# An antibody Fv against a bacterial 4-oxalocrotonate tautomerase family protein

The antibody covers an acid-rich helix of this tautomerase family protein, the loop leading into it, and a neighbouring patch that includes a helix near the C-terminus.

Target: MPLIQIKGISGVLNSEKKKELIEKVTDAVVSVEGEGLRPVTWVLLEEIPFGNWAVGGKPVTKDCVNKMIADPAAACSS

Starting Fv: VH: QVQLQQSGAELMKPGASVKISCKSTGYTFTDYYMEWIKQRPGHGLEWIGEIKIKRGRTNYNEKFKGKATFTADTSSNTAYMQLSSLTFEDSAVYYCARMVRLPTLDGMDYWGQGTSVTVSS VL: DIVMTQSPSSLSASLGGRVTITCKASQDIFIHLGWYQHRPGKGPRLLIHYTSRLAPGIPSRFSGGGSGRDYSFNISNLEPEDIATYYCLQNYDGGTFGGGTKLEIK

Modelled complex:
């Protein structure tokens, strides 16, 4: 019974993209383990608020994430 | 060429039902969402909802739950919206639009020409 | 439900001029905002997605910006074909159009 946990930053994905992520992750798992495991494949998507997601003790900011959403090649500095 | 061709204008009586078609050409129909939009005379655009074609999953604006029903026929590359229990407030132009949900483009990039529905006694 | 408040509801400007339209969301929509043009006798078309990113084939005289709840849209060097109604659309959760801005050119 596979369990996949996904942690992301709140606001990065809109509601439909969260559904897409869950579906595609489930598809990837059962494509390797067998379609018969689909009903027992668990995907838990947990969103972490800004301020609670940090790298090297420095929180990732809304401005940084918003720049990356608008232009995936954009450099991110806070 | 991406094209969305909608069915023709409809003149309907209150209480009836109508089904609007949106035929897609020039792209892989099942790879996208279809959106439905309402515009009453003198009003702006209003989002009715969407269908993910590949899975048949629908998402309705709460205002239109029970009013609108989306279906799709992948053999004819045609999406449908049925409006039930028509009232005068359902008189509007209705659009279908292809929704792209990619990292590089997230929006309704191609629109149908619109279908006029007129409800009168 | 996310409400979009668009202003102004109408405006008039001169050819070659510049106009600004704003949309305010009832909650943070994290730049999940598009701008659409609806010209008389034509179907709507996408101008901008992700707040500031031009759709394919859209000229750079159209621009957008903002974040959080507050978003703006600009047209510079106004041309006669810019006579239209403009709408913002949030697509963070479902979809909500703003009330629209009818642009006239004198």
């Amino acid at each position: 019974m596979p369990l996949i946990q996904i942690k992301g930053i709140s606001g990065v994905l809109n509601s439909e993209k969260k559904k897409e992520l869950i579906e595609k992750v489930t598809d990837a798992v059962v494509s390797v383990e067998g379609e018969g495991l689909r009903p027992v494949t668990w995907v838990l998507l947990e969103e972490i608020p800004f301020g609670n997601w940090a790298v090297g003790g420095k929180p990732v900011t809304k401005d940084c994430v918003n720049k990356m959403i608008a232009d995936p090649a954009a450099a991110c500095s806070s | 060429q991406v094209q969305l061709q909608q069915s023709g204008a409809e003149l309907m009586k209150p209480g009836a039902s109508v089904k609007i078609s949106c035929k897609s050409t020039g792209y892989t129909f099942t790879d996208y969402y279809m959106e439905w939009i309402k515009q009453r005379p003198g009003h702006g655009l209003e989002w009715i909802g969407e269908i993910k074609i590949k899975r048949g999953r629908t998402n309705y604006n709460e205002k239109f739950k029970g009013k609108a029903t989306f279906t799709a026929d992948t053999s004819s590359n045609t999406a449908y919206m049925q409006l039930s229990s028509l009232t005068f407030e359902d008189s509007a132009v209705y659009y279908c639009a292809r929704m792209v949900r990619l990292p590089t483009l997230d929006g309704m990039d191609y629109w149908g020409q619109g279908t006029s529905v007129t409800v009168s006694s | 439900d996310i409400v979009m408040t668009q202003s102004p509801s109408s405006l008039s400007a001169s050819l070659g001029g510049r106009v600004t339209i704003t949309c305010k969301a009832s909650q943070d929509i994290f730049i999940h905002l598009g701008w659409y043009q609806h010209r008389p006798g034509k179907g709507p078309r996408l101008l901008i997605h992700y707040t500031s990113r031009l759709a394919p084939g859209i000229p750079s005289r159209f621009s957008g910006g903002g974040s959080g709840r507050d978003y703006s849209f600009n047209i510079s060097n106004l041309e006669p074909e810019d006579i239209a109604t403009y709408y913002c659309l949030q697509n963070y959760d479902g979809g909500t159009f703003g009330g629209g801005t009818k642009l006239e050119i004198k």

The structures and the effects on binding are a model's predictions, presumably reasonable but not measured. Numbering runs sequentially along each chain, without an antibody scheme. Each round modifies the template, the best design so far.

## Round 1: heavy-chain E50N, R101K, L102I and P103E

Heavy-chain Glu50 and Arg101 rest against target Glu16, while Leu102 and Pro103 graze target Lys17. The variant's predicted affinity is about level with the template's, so the template stays.

Asn50 and Lys101 only brush Glu16, and Ile102 and Glu103 find no steady partner. Removing a like charge beside Glu16 may offset the lost packing, though the substitutions cannot be separated.

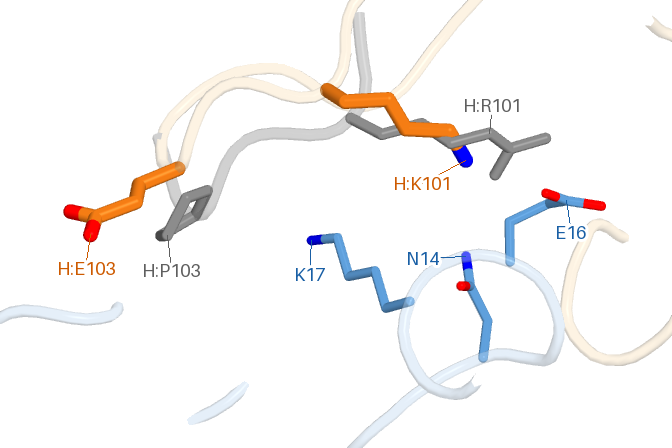
Heavy-chain R101K and P103E near target Asn14, Glu16 and Lys17, with old side chains gray, new ones orange and target residues blue. Here and below, any dashes link polar atoms that lie close in one sampled model; the text follows the consensus of the predictions, so the two can differ.

## Round 2: heavy-chain R55E, R57H and L102N, light-chain I31Q

Heavy-chain Arg55 forms salt bridges with target Glu23 and Asp27, Arg57 with Glu16 and Glu23, and Leu102 grazes Lys17. Light-chain Ile31 lies against target Asn66, Ile69 and Ala70. With these substitutions, the binder likely ranks far below the template.

No reliable pose emerges. Stripping two arginines from an acidic surface is a plausible cause, though neither is isolated here.

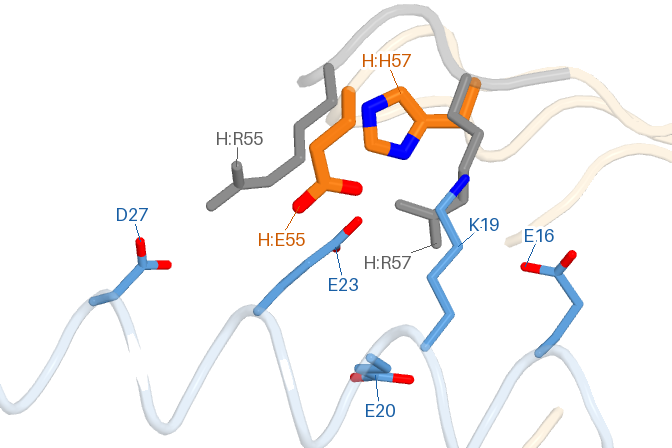
Heavy-chain R57H and R55E with target Glu16, Lys19, Glu20, Glu23 and Asp27.

## Round 3: heavy-chain R57L

Besides pairing with target Glu16 and Glu23, heavy-chain Arg57 leans on Lys19. Leucine here is predicted to make a poorer binder.

The model cannot place this complex with confidence, but a short hydrocarbon has no way to replace those salt bridges.

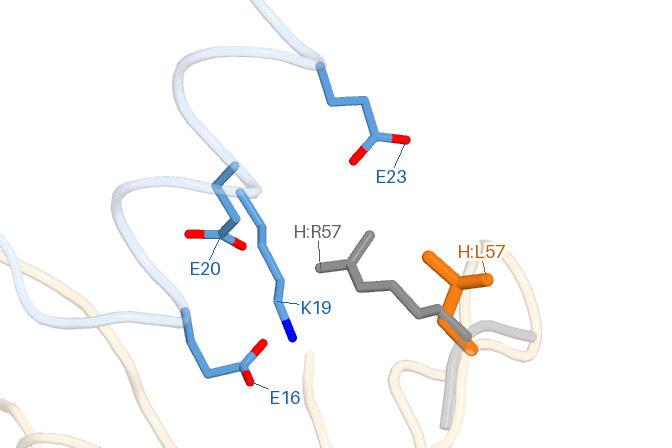
Heavy-chain R57L with target Glu16, Lys19, Glu20 and Glu23.

## Round 4: heavy-chain R55Y and P103E, light-chain H32M and N91Q

Heavy-chain Arg55 pairs with target Glu23 and Asp27, and Pro103 skims Lys17 and Pro72. Light-chain His32 hydrogen-bonds to the backbone of target Gly11 and Val12, and the Asn91 backbone to target Asn14. This variant shows a large loss in predicted affinity.

The pose is uncertain. Both chains probably lose polar anchors, so no single substitution takes the blame.

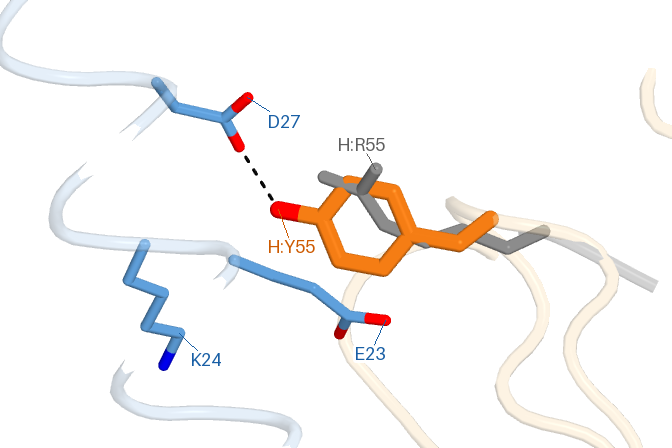
Heavy-chain R55Y with target Glu23, Lys24 and Asp27.

## Round 5: light-chain H32Y

Light-chain His32 bonds to the backbone of target Gly11 and Val12 and touches Asn14. With H32Y, the binder likely ranks above the template, and the substitution is carried forward.

Tyr32 keeps the Val12 bond and spreads across Val12, Leu13 and Asn14. The broader packing presumably outweighs losing the Gly11 bond and one from heavy-chain Asp106 to target Asn14.

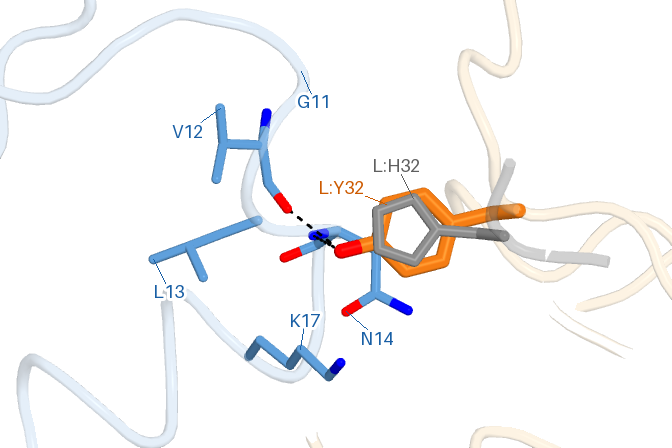
Light-chain H32Y with target Gly11 through Asn14 and Lys17.

## Round 6: heavy-chain R57K

Heavy-chain Arg57 spans target Glu16 and Glu23. Lysine in its place likely gives a poorer binder than the template.

Lys57 merely grazes target Lys19, and both salt bridges disappear. Charge alone seems insufficient: arginine's longer reach and broad guanidinium group may be needed to engage both carboxylates.

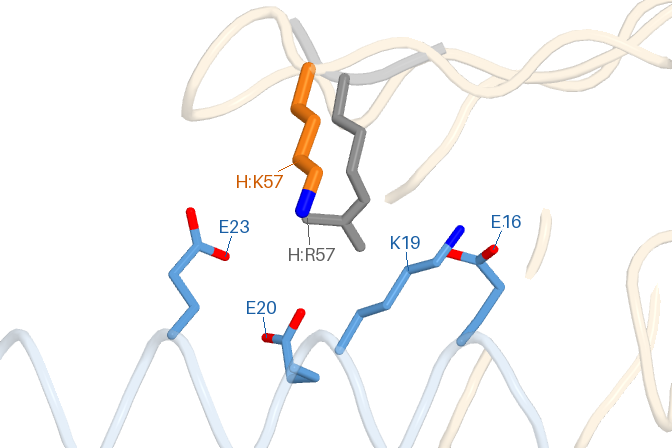
Heavy-chain R57K with target Glu16, Lys19, Glu20 and Glu23.

## Round 7: heavy-chain R101W

Heavy-chain Arg101 rests on target Glu16 without forming a salt bridge. Predicted affinity for R101W is roughly unchanged, and the template stands.

Trp101 covers target Asn14, Glu16 and Lys17, and heavy-chain Arg57 picks up target Glu20. The added contacts bring no clear benefit, but position 101 apparently needs no positive charge.

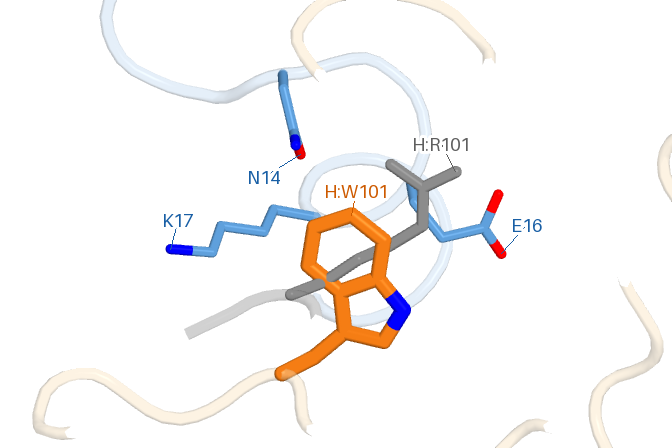
Heavy-chain R101W with target Asn14, Glu16 and Lys17.

## Round 8: heavy-chain P103Q, light-chain F30L, R53K and Y92L

Heavy-chain Pro103 skims target Lys17 and Ile69. Light-chain Phe30 sits against target Ser10, Gly11, Phe50 and Lys62, Arg53 against Ala70, and Tyr92 against Gly11 and Asn14. With all four replaced, the binder likely ranks alongside the template, which is retained.

Leu30 trades Ser10 for Ile69, Gln103 reaches target Pro72, and Lys53 only brushes Ala70. Leu92 loses the ring's packing but keeps a backbone bond to target Ser15. Gains and losses may simply cancel.

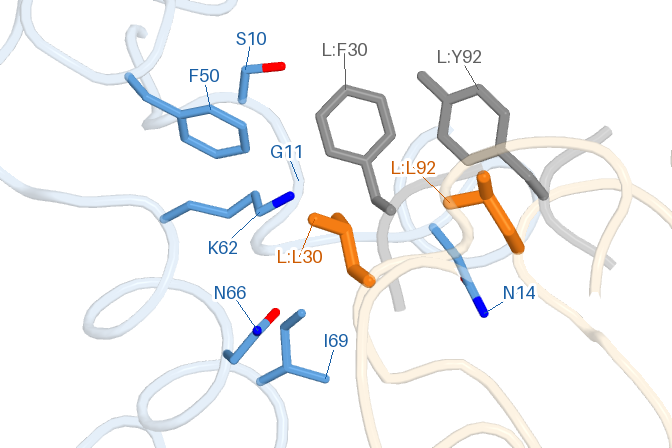
Light-chain F30L and Y92L with target Ser10, Gly11, Asn14, Phe50, Lys62, Asn66 and Ile69.

## Round 9: heavy-chain D106T

Heavy-chain Asp106, in CDR-H3, forms a salt bridge with target Lys17. Threonine here is expected to weaken binding.

Thr106 makes no lasting contact, suggesting that the charge pair contributes.

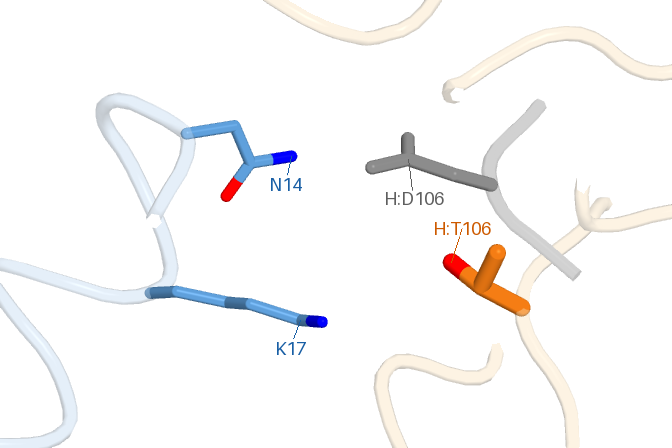
Heavy-chain D106T with target Asn14 and Lys17.

## Round 10: light-chain Y32N

Light-chain Tyr32 lies along target Val12, Leu13 and Asn14. The Y32N variant drops sharply in predicted affinity.

Asn32 touches and hydrogen-bonds to Asn14 alone. That new bond seems a poor exchange for the ring's coverage and the bond to the Val12 backbone.

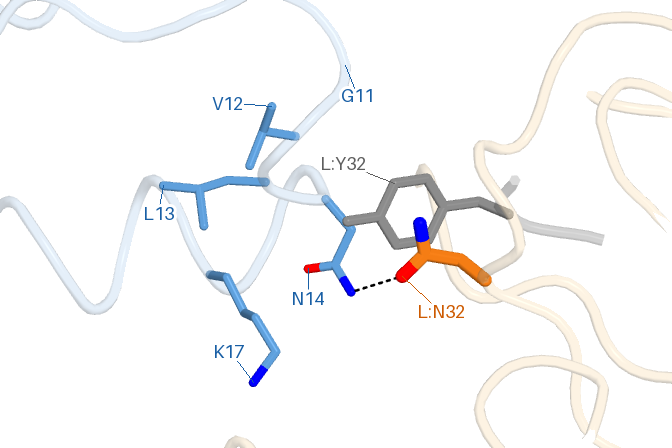
Light-chain Y32N with target Gly11 through Asn14 and Lys17.

## Round 11: light-chain N91D

Light-chain Asn91, in CDR-L3, hydrogen-bonds through its backbone to target Asn14. With N91D, the binder likely ranks above the template and replaces it.

Asp91 makes the same bond, so the contacts do not explain the gain.

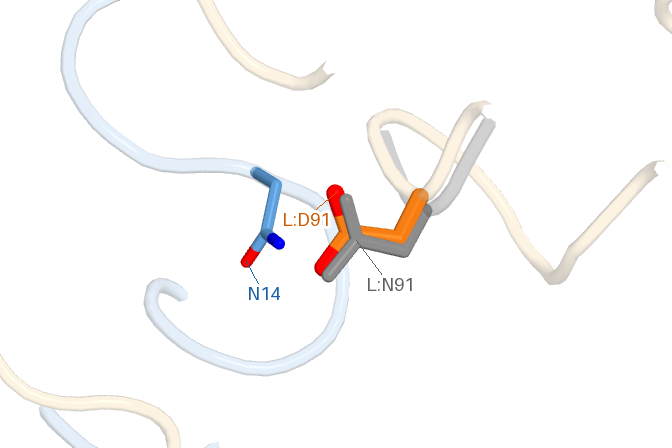
Light-chain N91D with target Asn14.

## Round 12: heavy-chain R57H

Heavy-chain Arg57 still bridges target Glu16 and Glu23. Histidine there likely makes a much poorer binder.

His57 scarcely reaches Glu23. Short and mostly neutral, it joins leucine and lysine in pointing to a specific need for arginine.

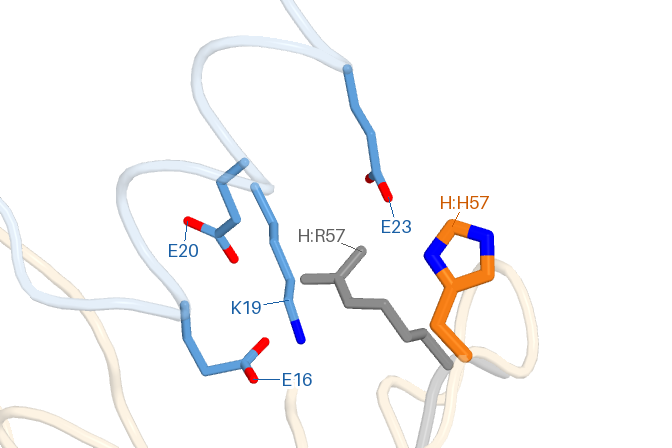
Heavy-chain R57H with target Glu16, Lys19, Glu20 and Glu23.

## Round 13: heavy-chain Y33R

Heavy-chain Tyr33, in CDR-H1, both hydrogen-bonds to and rests on target Glu16. The variant suffers a large loss in predicted affinity.

There is no trustworthy pose to inspect. Although arginine complements glutamate in charge, it may fit badly where a ring sat.

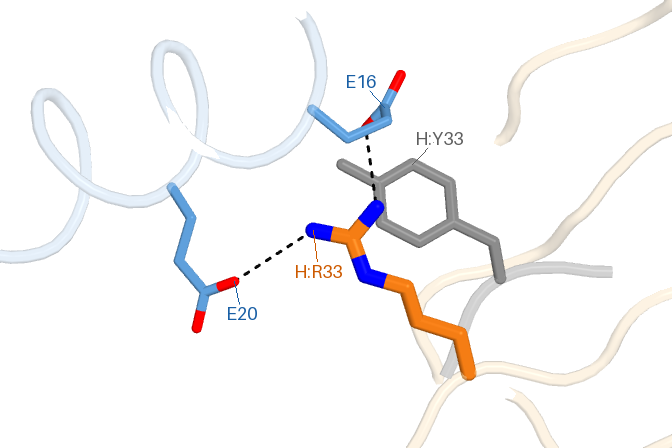
Heavy-chain Y33R with target Glu16 and Glu20.

## Round 14: heavy-chain Y33E

The same heavy-chain tyrosine, partner to target Glu16, now becomes an acid. With Y33E, the binder likely ranks below the template.

Glu33 puts a like charge beside Glu16, and heavy-chain Lys52 loses its salt bridge to target Glu23. Since both charges fare poorly, a neutral, hydrogen-bonding ring may be what suits this site.

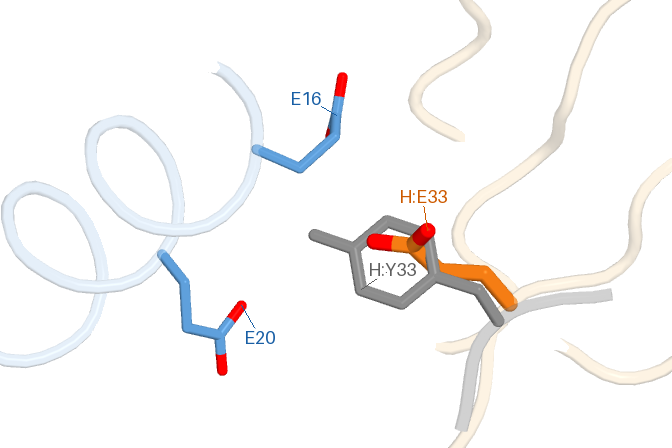
Heavy-chain Y33E with target Glu16 and Glu20.

## Round 15: light-chain R53V

Light-chain Arg53, in CDR-L2, touches target Ala70. Valine is predicted to bind about as well, and the template is unchanged.

Val53 makes no steady contact, so this peripheral touch probably matters little.

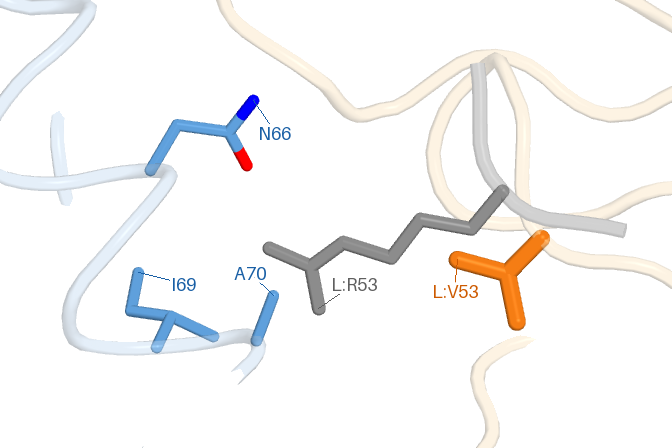
Light-chain R53V with target Asn66, Ile69 and Ala70.

## Round 16: heavy-chain Y33H and R101Y, light-chain F30Y and T51L

Heavy-chain Tyr33 and Arg101 both meet target Glu16. Light-chain Phe30 covers target Ser10, Gly11, Phe50 and Lys62, while Thr51 has no regular partner. The variant gains predicted affinity and becomes the template.

His33 preserves the hydrogen bond and packing with Glu16, and Tyr101 extends to target Lys17. Tyr30 keeps the same neighbours, and Leu51 stays clear. Heavy-chain Arg57 also gains a salt bridge to target Glu20. Tryptophan at 101 added similar contacts without a predicted gain, so the credit stays with the group.

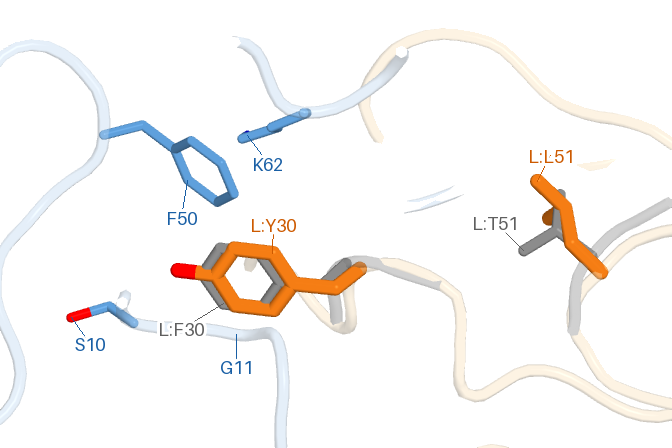
Light-chain F30Y and T51L with target Ser10, Gly11, Phe50 and Lys62.

## Round 17: light-chain Y32D

Light-chain Tyr32 now bonds to the backbone of target Val12 and Asn14, and packs from Val12 through Asn14 and against Lys17. With Y32D, the binder likely ranks far below the template.

Asp32 touches only Asn14 and forms no salt bridge with Lys17. Like asparagine, it is probably too small to cover the loop.

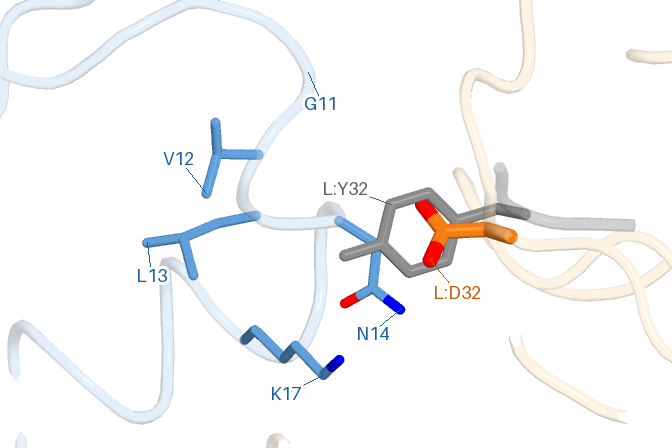
Light-chain Y32D with target Gly11 through Asn14 and Lys17.

## What this target wants from a binder

The best design comes from round 16 and carries heavy-chain Y33H and R101Y with light-chain F30Y, H32Y, T51L and N91D. It is predicted to bind far better than the starting Fv, with moderate confidence in the modelled interface.

Final Fv: VH: QVQLQQSGAELMKPGASVKISCKSTGYTFTDYHMEWIKQRPGHGLEWIGEIKIKRGRTNYNEKFKGKATFTADTSSNTAYMQLSSLTFEDSAVYYCARMVYLPTLDGMDYWGQGTSVTVSS VL: DIVMTQSPSSLSASLGGRVTITCKASQDIYIYLGWYQHRPGKGPRLLIHYLSRLAPGIPSRFSGGGSGRDYSFNISNLEPEDIATYYCLQDYDGGTFGGGTKLEIK

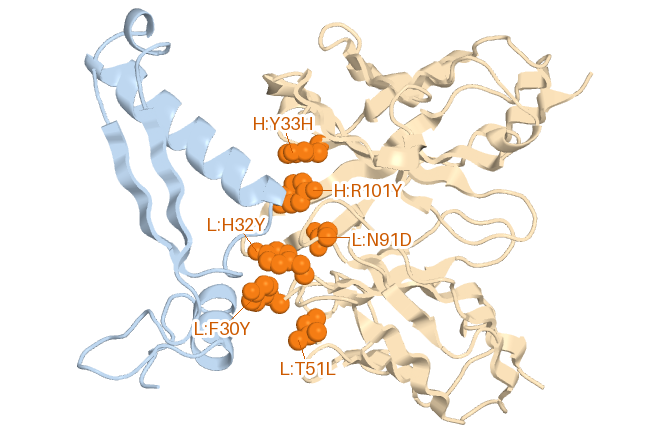
The final complex, with the target pale blue, the binder pale orange and side chains that differ from the start as orange spheres.

Along the target's acidic helix, the predictions favor a basic CDR-H2, above all heavy-chain Arg57 reaching Glu16, Glu20 and Glu23. Heavy-chain Lys52 and Arg55 add salt bridges, although neither is tested alone. They also favor a hydrogen-bonding ring at heavy-chain 33 against target Glu16, and an acid at heavy-chain 106 opposite target Lys17.

Over the target loop from Val12 to Asn14, they favor tyrosine at light-chain 32, with aspartate at light-chain 91 for reasons that remain unclear. Heavy-chain 101 and light-chain 53 appear tolerant. The changes they disfavor are replacing heavy-chain Arg57, even with lysine, putting either charge at heavy-chain 33, neutralizing heavy-chain Asp106, and shrinking light-chain 32 to a small polar side chain.